User: The target is a DUF2087 domain-containing protein from Fusibacter ferrireducens: MQQGIERFLDEEGKLKLWPAKKAVQEQIYAHLAQKFTPGRDYTEHEVNAILASWHTFGDLFLLRRGLIESGWLLRERNGSRYWRNPERNEEQA

The starting antibody Fv is: VH: EVQLVESGGGLIQPGGSLRLSCAASGLTLSNRILHWVRQAPGKGLEWVSVLLPLDLAFYADSVKGRFTISRNNSKNTLYLQMNSLRAEDTAIYYCARTMYFTIGSWGQGTLVTVSS VL: DIQMTQSPSSVSASVGDRVTITCRASQGIGKSLAWYQQKPGKAPQLLIYAASKLPSGVPPRFSGSGSGTDFTLTITSLQPEDFASYYCQQSRYIRRPTFGGGTKVEIK

Predicted structure:
Amino acid sequence: MQQGIERFLDEEGKLKLWPAKKAVQEQIYAHLAQKFTPGRDYTEHEVNAILASWHTFGDLFLLRRGLIESGWLLRERNGSRYWRNPERNEEQA
Amino acid sequence: EVQLVESGGGLIQPGGSLRLSCAASGLTLSNRILHWVRQAPGKGLEWVSVLLPLDLAFYADSVKGRFTISRNNSKNTLYLQMNSLRAEDTAIYYCARTMYFTIGSWGQGTLVTVSS
Amino acid sequence: DIQMTQSPSSVSASVGDRVTITCRASQGIGKSLAWYQQKPGKAPQLLIYAASKLPSGVPPRFSGSGSGTDFTLTITSLQPEDFASYYCQQSRYIRRPTFGGGTKVEIK
């Protein structure tokens, strides 16, 4: 969260810009994953509300897909349940 | 300049209802994380509720089922509907918005007194 | 829920003193810890975020440190306007922030 991504955040801590470099994108996914409680299950609505809380540009699909594809979040195939990947916590970054 | 101004506090009997308002200026409340936090006289801070974008809300266990947080975007106002009030709900109620990843800017508070 | 244990509950100090307030979380919260200052009769104001960062306008005599479960707020040279109550608050999860019990800093 520190100096690697801070320039992409506004004063409220919301992601205001999507970076071009994949390495920075991975840091952003790690950062967004930290907004989810380990061990808690989330509905898709809850995931969307949390993502909407922490970014400004309105692209929930981009962010949710990226969290799933990066392995920071896991889900049921039917989208009924999302949860934070216990194999990827903030200490791994 | 961003201002949050609470209103609607007052004296109410146990079991009664009251709606608090938080009017915002200099800031649009839509799609923002908004909190209610209370402080009983002479006591510490207690988080009450949060409203997220897409109208997802969470509540402290002590108020769940009795209080409802909501917002009216056209009036740029946050609300706390308080039902089945108890003496222990007596407090100054603050509305607040997120800054710097946390509860950042606070209103001045409105006093709710629940007493027979 | 994450319990926040704050100490001391009060401290008496003179202008110019160094004051240290501690806060312990019941489980790890990384650096997701905020400090608030509340002067008598006023709303709280954010003093420190992310354990150690100062919002614009907060004097540099305030500093925060810590990570995980143990956190410290330090005032390096107490001023008369620092007479207030101070609260820590975990901001790890948006849906259930919790506050410490508070520390009243009294002049003298």

How does it sit?

Advisor: With each chain numbered sequentially, heavy Arg32 and Arg97 form salt bridges with target Glu12, while the backbone of heavy CDR3 hydrogen-bonds to target Glu11 and Glu12. Heavy CDR2 lies along the target helix running through His45 and Ser53. Light CDR3 meets the target from Gln34 to Arg40, and light Lys53 pairs with target Glu6. All structures and outcomes here come from a model, so they are plausible but untested.

User: Is light G30Y better, worse or the same for binding, with this design as the reference?

Advisor: About the same, by prediction. Gly30 has no steady contact, and the tyrosine reaches Glu91 in the target's tail, which apparently adds little.

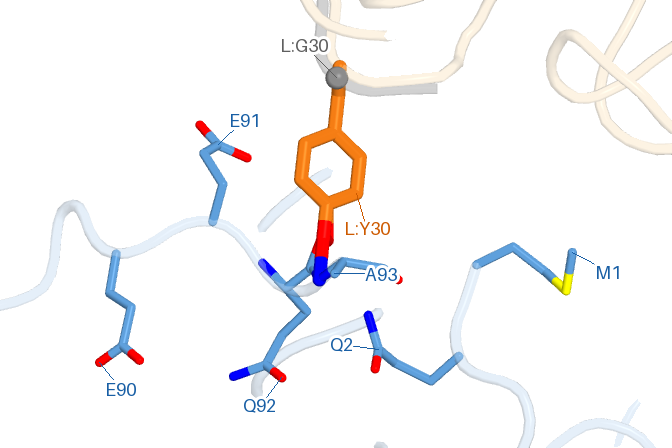
Light G30Y near target Glu90 and Glu91, with the old side chain gray, the new one orange and target residues blue. Each close-up shows one of several predicted models, with close polar atoms joined by dashes; the text follows the consensus of the predictions, so the two can differ.

User: Tell me what heavy R97N does to affinity.

Advisor: It lowers predicted affinity sharply. Arg97 pairs with target Glu12, and the mutant cannot be placed reliably. Asparagine is short and neutral, so losing that salt bridge is the likely cause.

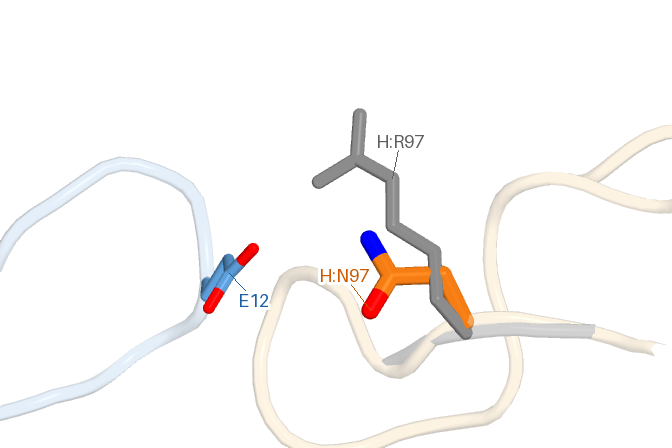
Heavy R97N laid onto the earlier pose, beside target Glu12.

User: Should I expect light A50W to boost binding?

Advisor: No, expect little change. Alanine and tryptophan both rest against target Met1, so the large ring fits but finds no new partner.

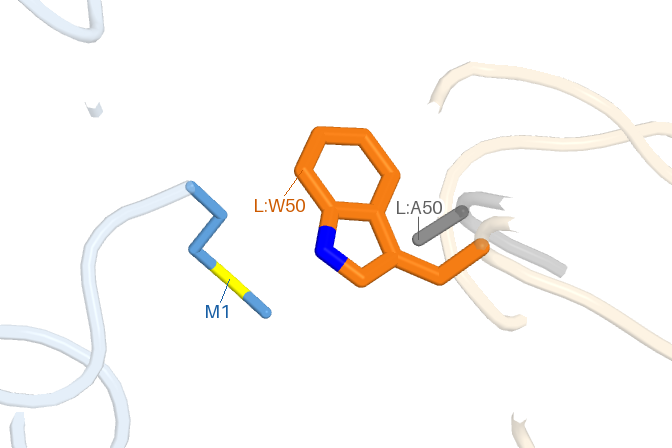
Light A50W beside target Met1.

User: Is heavy L52G an upgrade?

Advisor: No, a large predicted downgrade. Leu52 sits against Ala49 on the target helix, and with glycine the model finds no convincing pose. Removing the side chain probably leaves a gap and loosens the loop.

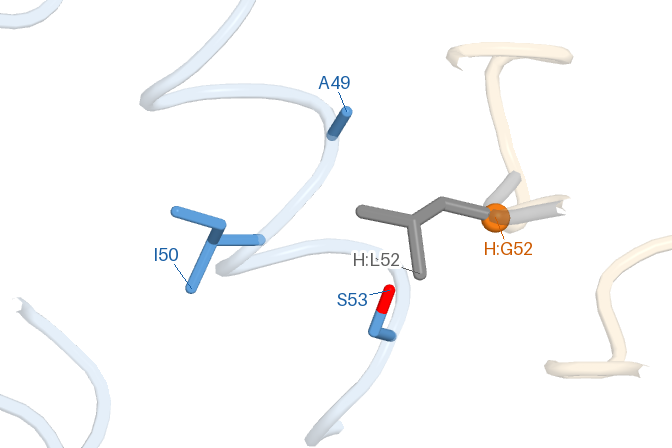
Heavy L52G laid onto the earlier pose, near target Ala49, Ile50 and Ser53.

User: Any binding benefit from heavy P53F?

Advisor: None, it is predicted to be a serious liability. Pro53 nestles against target Ala52 and Ser53, whereas the mutant's placement is uncertain. There may be no room for an aromatic ring so close to the helix.

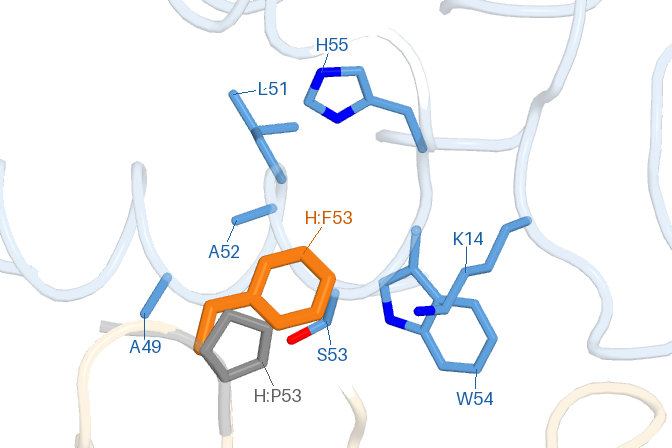
Heavy P53F laid onto the earlier pose, near target Ala52, Ser53 and Trp54.

User: Is heavy R32Y better, worse or the same?

Advisor: Much worse in the model, with no dependable pose. Tyrosine gives up the salt bridge from Arg32 to target Glu12. That attraction seems to outweigh any repulsion the arginine feels from nearby target Lys14.

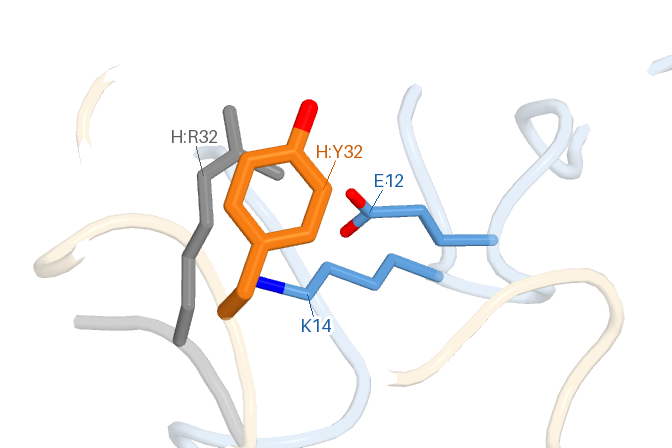
Heavy R32Y laid onto the earlier pose, beside target Glu12 and Lys14.

User: What does heavy M99L do to affinity?

Advisor: It raises predicted affinity, and this mutant becomes the reference. Met99 only grazes target Glu11 and Glu12, while leucine settles against Glu11. Its branched, less flexible side chain may fit the glutamate's nonpolar stem better.

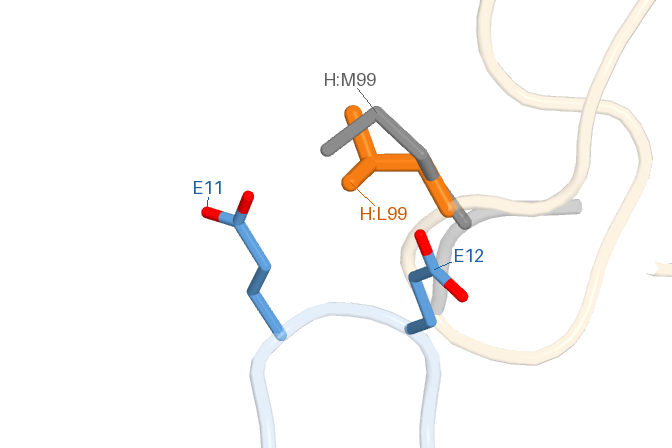
Heavy M99L beside target Glu11 and Glu12.

User: Should I expect a boost from heavy L52F?

Advisor: No, expect a steep decline. In the current reference, Leu52 just brushes target Ile50 and Ser53, and the mutant has no trustworthy pose. Perhaps the loop as it stands cannot accommodate the ring.

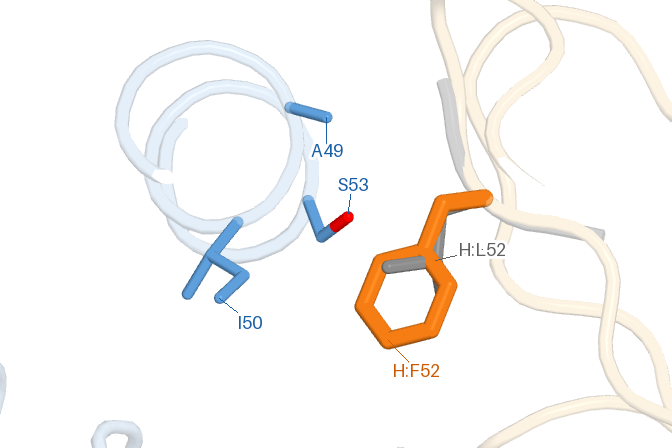
Heavy L52F near target Ala49, Ile50 and Ser53.

User: Is heavy L52F+P53A an upgrade?

Advisor: Yes, a predicted upgrade, and the new reference. Phe52 presses on target Ile50, which leucine hardly reached. Ala53 keeps proline's contacts with target Ala52 and Ser53 and adds a backbone hydrogen bond to Ser53. Since L52F alone fares so badly, replacing the rigid proline probably lets the loop seat the ring. What P53A does alone is unknown.

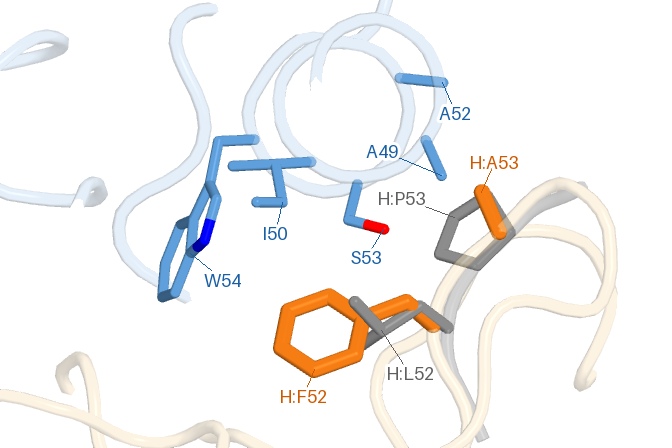
Heavy L52F+P53A against target Ile50, Ala52 and Ser53.

User: Any binding benefit from light R95Y?

Advisor: Neither benefit nor harm is predicted. Arg95 lies against target Arg40, like charge against like. Tyrosine removes that pairing and hydrogen-bonds to target Thr37, but light Tyr93 loses its contact with target Pro38, so the effects may cancel.

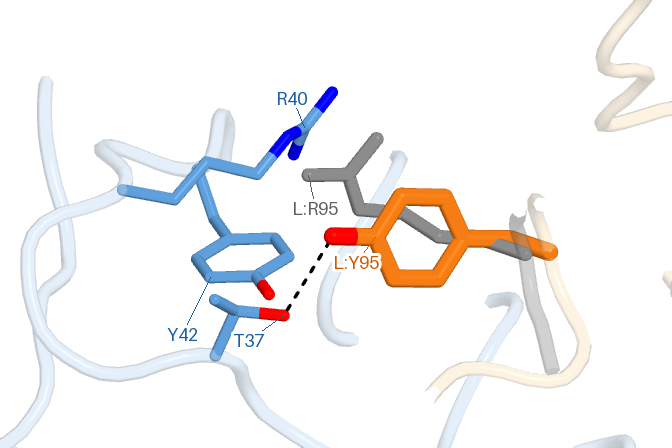
Light R95Y near target Thr37, Arg40 and Tyr42.

User: How does heavy T98Y + light Y93R compare with the reference?

Advisor: It is predicted to be far worse. Heavy Tyr98 leans on target Glu12 and Trp54, which threonine only skims, but light Arg93 largely gives up tyrosine's hold on target Thr37 and Pro38. Despite some gains elsewhere, heavy Phe101 loses its backbone hydrogen bond to target Glu12, and light Arg92 its bond to the backbone of target Gln34. Either substitution, or both, could be responsible.

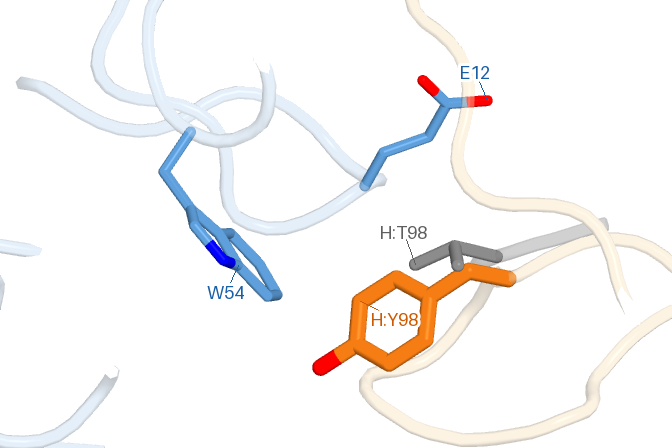
Heavy T98Y beside target Glu12 and Trp54.

User: Tell me what heavy N31I+Y100W does to affinity.

Advisor: It lowers predicted affinity greatly, leaving the pose unresolved. In the reference, Asn31 hydrogen-bonds to target Lys14 and Tyr100 to target Glu11, both through the binder's backbone. Such bonds can survive a side-chain change, so the new shapes may be disturbing the loops, though the contacts do not show which is at fault.

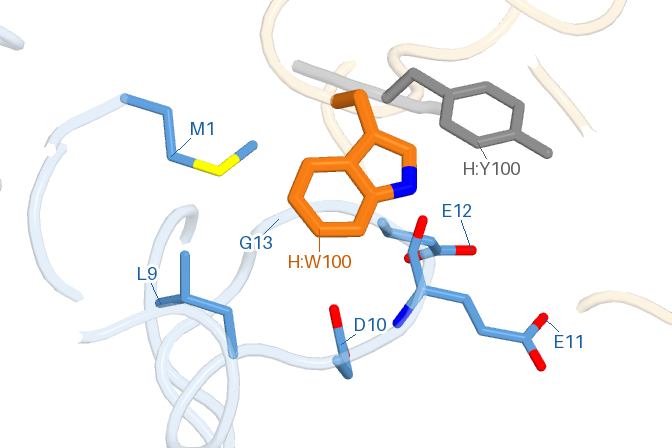
Heavy Y100W laid onto the earlier pose, near target Asp10, Glu11 and Glu12.

User: Should I expect light R95Q to boost binding?

Advisor: Yes, a boost is likely, and it is carried forward. Glutamine removes the like-charge pairing with target Arg40 and hydrogen-bonds to target Thr37, Tyr42 and the backbone of Lys35. Heavy Leu56 also gains contact with target Ile50, and heavy Leu99 with target Glu12. Tyrosine removes the charge too without helping, so the advantage probably comes from how well the amide fits these polar groups.

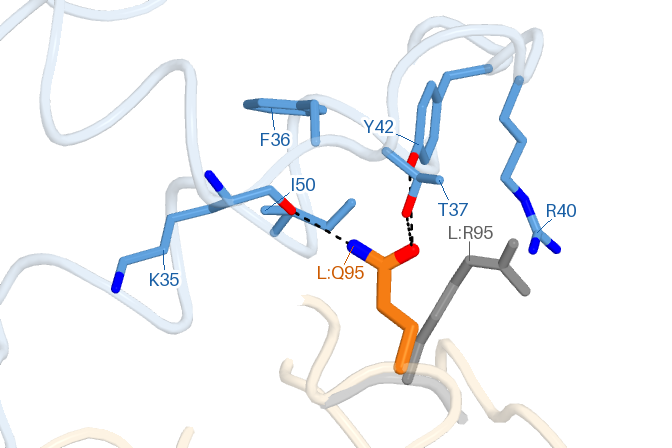
Light R95Q among target Lys35, Thr37, Arg40 and Tyr42.

User: Is heavy Y100H+F101G an upgrade?

Advisor: Yes, the model favors it, and it becomes the reference. His100 and Gly101 keep the backbone hydrogen bonds to target Glu11 and Glu12. Gone are tyrosine's other contacts with Glu11, phenylalanine's with target Met1, Leu9, Gly13 and His31, and heavy Leu99's with Glu12. These losses do not explain a gain. A slimmer loop may sit with less strain, but neither substitution can be credited separately.

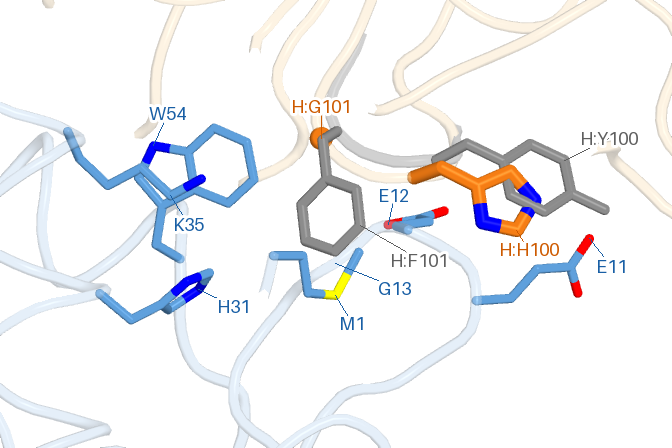
Heavy Y100H+F101G near target Met1, Glu11, Glu12 and His31.

User: Any binding benefit from light Q95E?

Advisor: No predicted benefit or harm, so Gln95 stays. Glutamate keeps the hydrogen bonds to target Thr37 and Tyr42 and forms a salt bridge with target Arg40, while heavy Arg97 gains one with target Glu11. However, it cannot donate glutamine's hydrogen bond to the backbone of target Lys35, which may offset those gains.

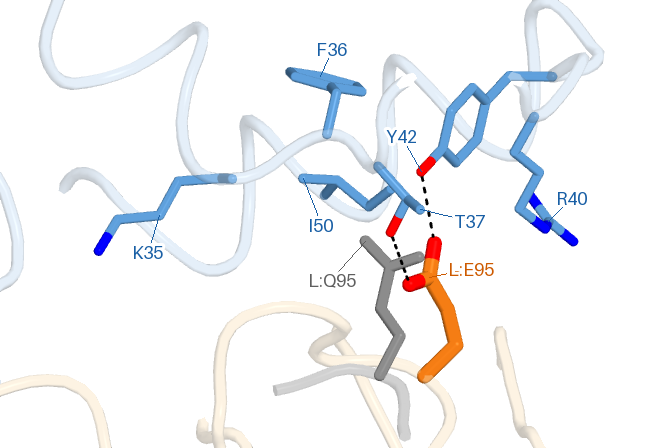
Light Q95E among target Lys35, Thr37, Arg40 and Tyr42.

User: Which design is best overall?

Advisor: The one carrying heavy L52F+P53A+M99L+Y100H+F101G and light R95Q. It is predicted to bind far better than the start, and the model is confident of its interface. Its sequence is: VH: EVQLVESGGGLIQPGGSLRLSCAASGLTLSNRILHWVRQAPGKGLEWVSVLFALDLAFYADSVKGRFTISRNNSKNTLYLQMNSLRAEDTAIYYCARTLHGTIGSWGQGTLVTVSS VL: DIQMTQSPSSVSASVGDRVTITCRASQGIGKSLAWYQQKPGKAPQLLIYAASKLPSGVPPRFSGSGSGTDFTLTITSLQPEDFASYYCQQSRYIQRPTFGGGTKVEIK

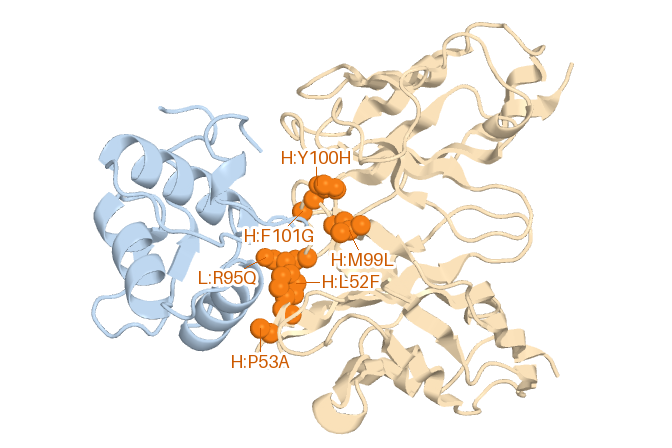
The whole final complex, with the target pale blue, the binder pale orange and side chains that differ from the start as orange spheres.

User: What does this target want from a binder?

Advisor: At the target's Glu11 and Glu12 loop, the predictions favor arginines at heavy 32 and 97, leucine at heavy 99, and backbone hydrogen bonds from heavy 100 and 101, where histidine with glycine beats the aromatic pair.

Along the target helix, they favor nonpolar contact from heavy 33, 52, 54 and 56, with a compact residue at heavy 53. Phenylalanine at heavy 52 is favored only alongside alanine at 53.

Near target Thr37 and Tyr42, they favor glutamine or glutamate at light 95, with light Tyr93 retained against target Thr37 and Pro38.

They argue against giving up either arginine that pairs with target Glu12, emptying heavy 52, or putting an aromatic ring at heavy 53. The pairs heavy N31I+Y100W and heavy T98Y + light Y93R are also best avoided, and extra bulk at light 30 or 50 brings no predicted gain.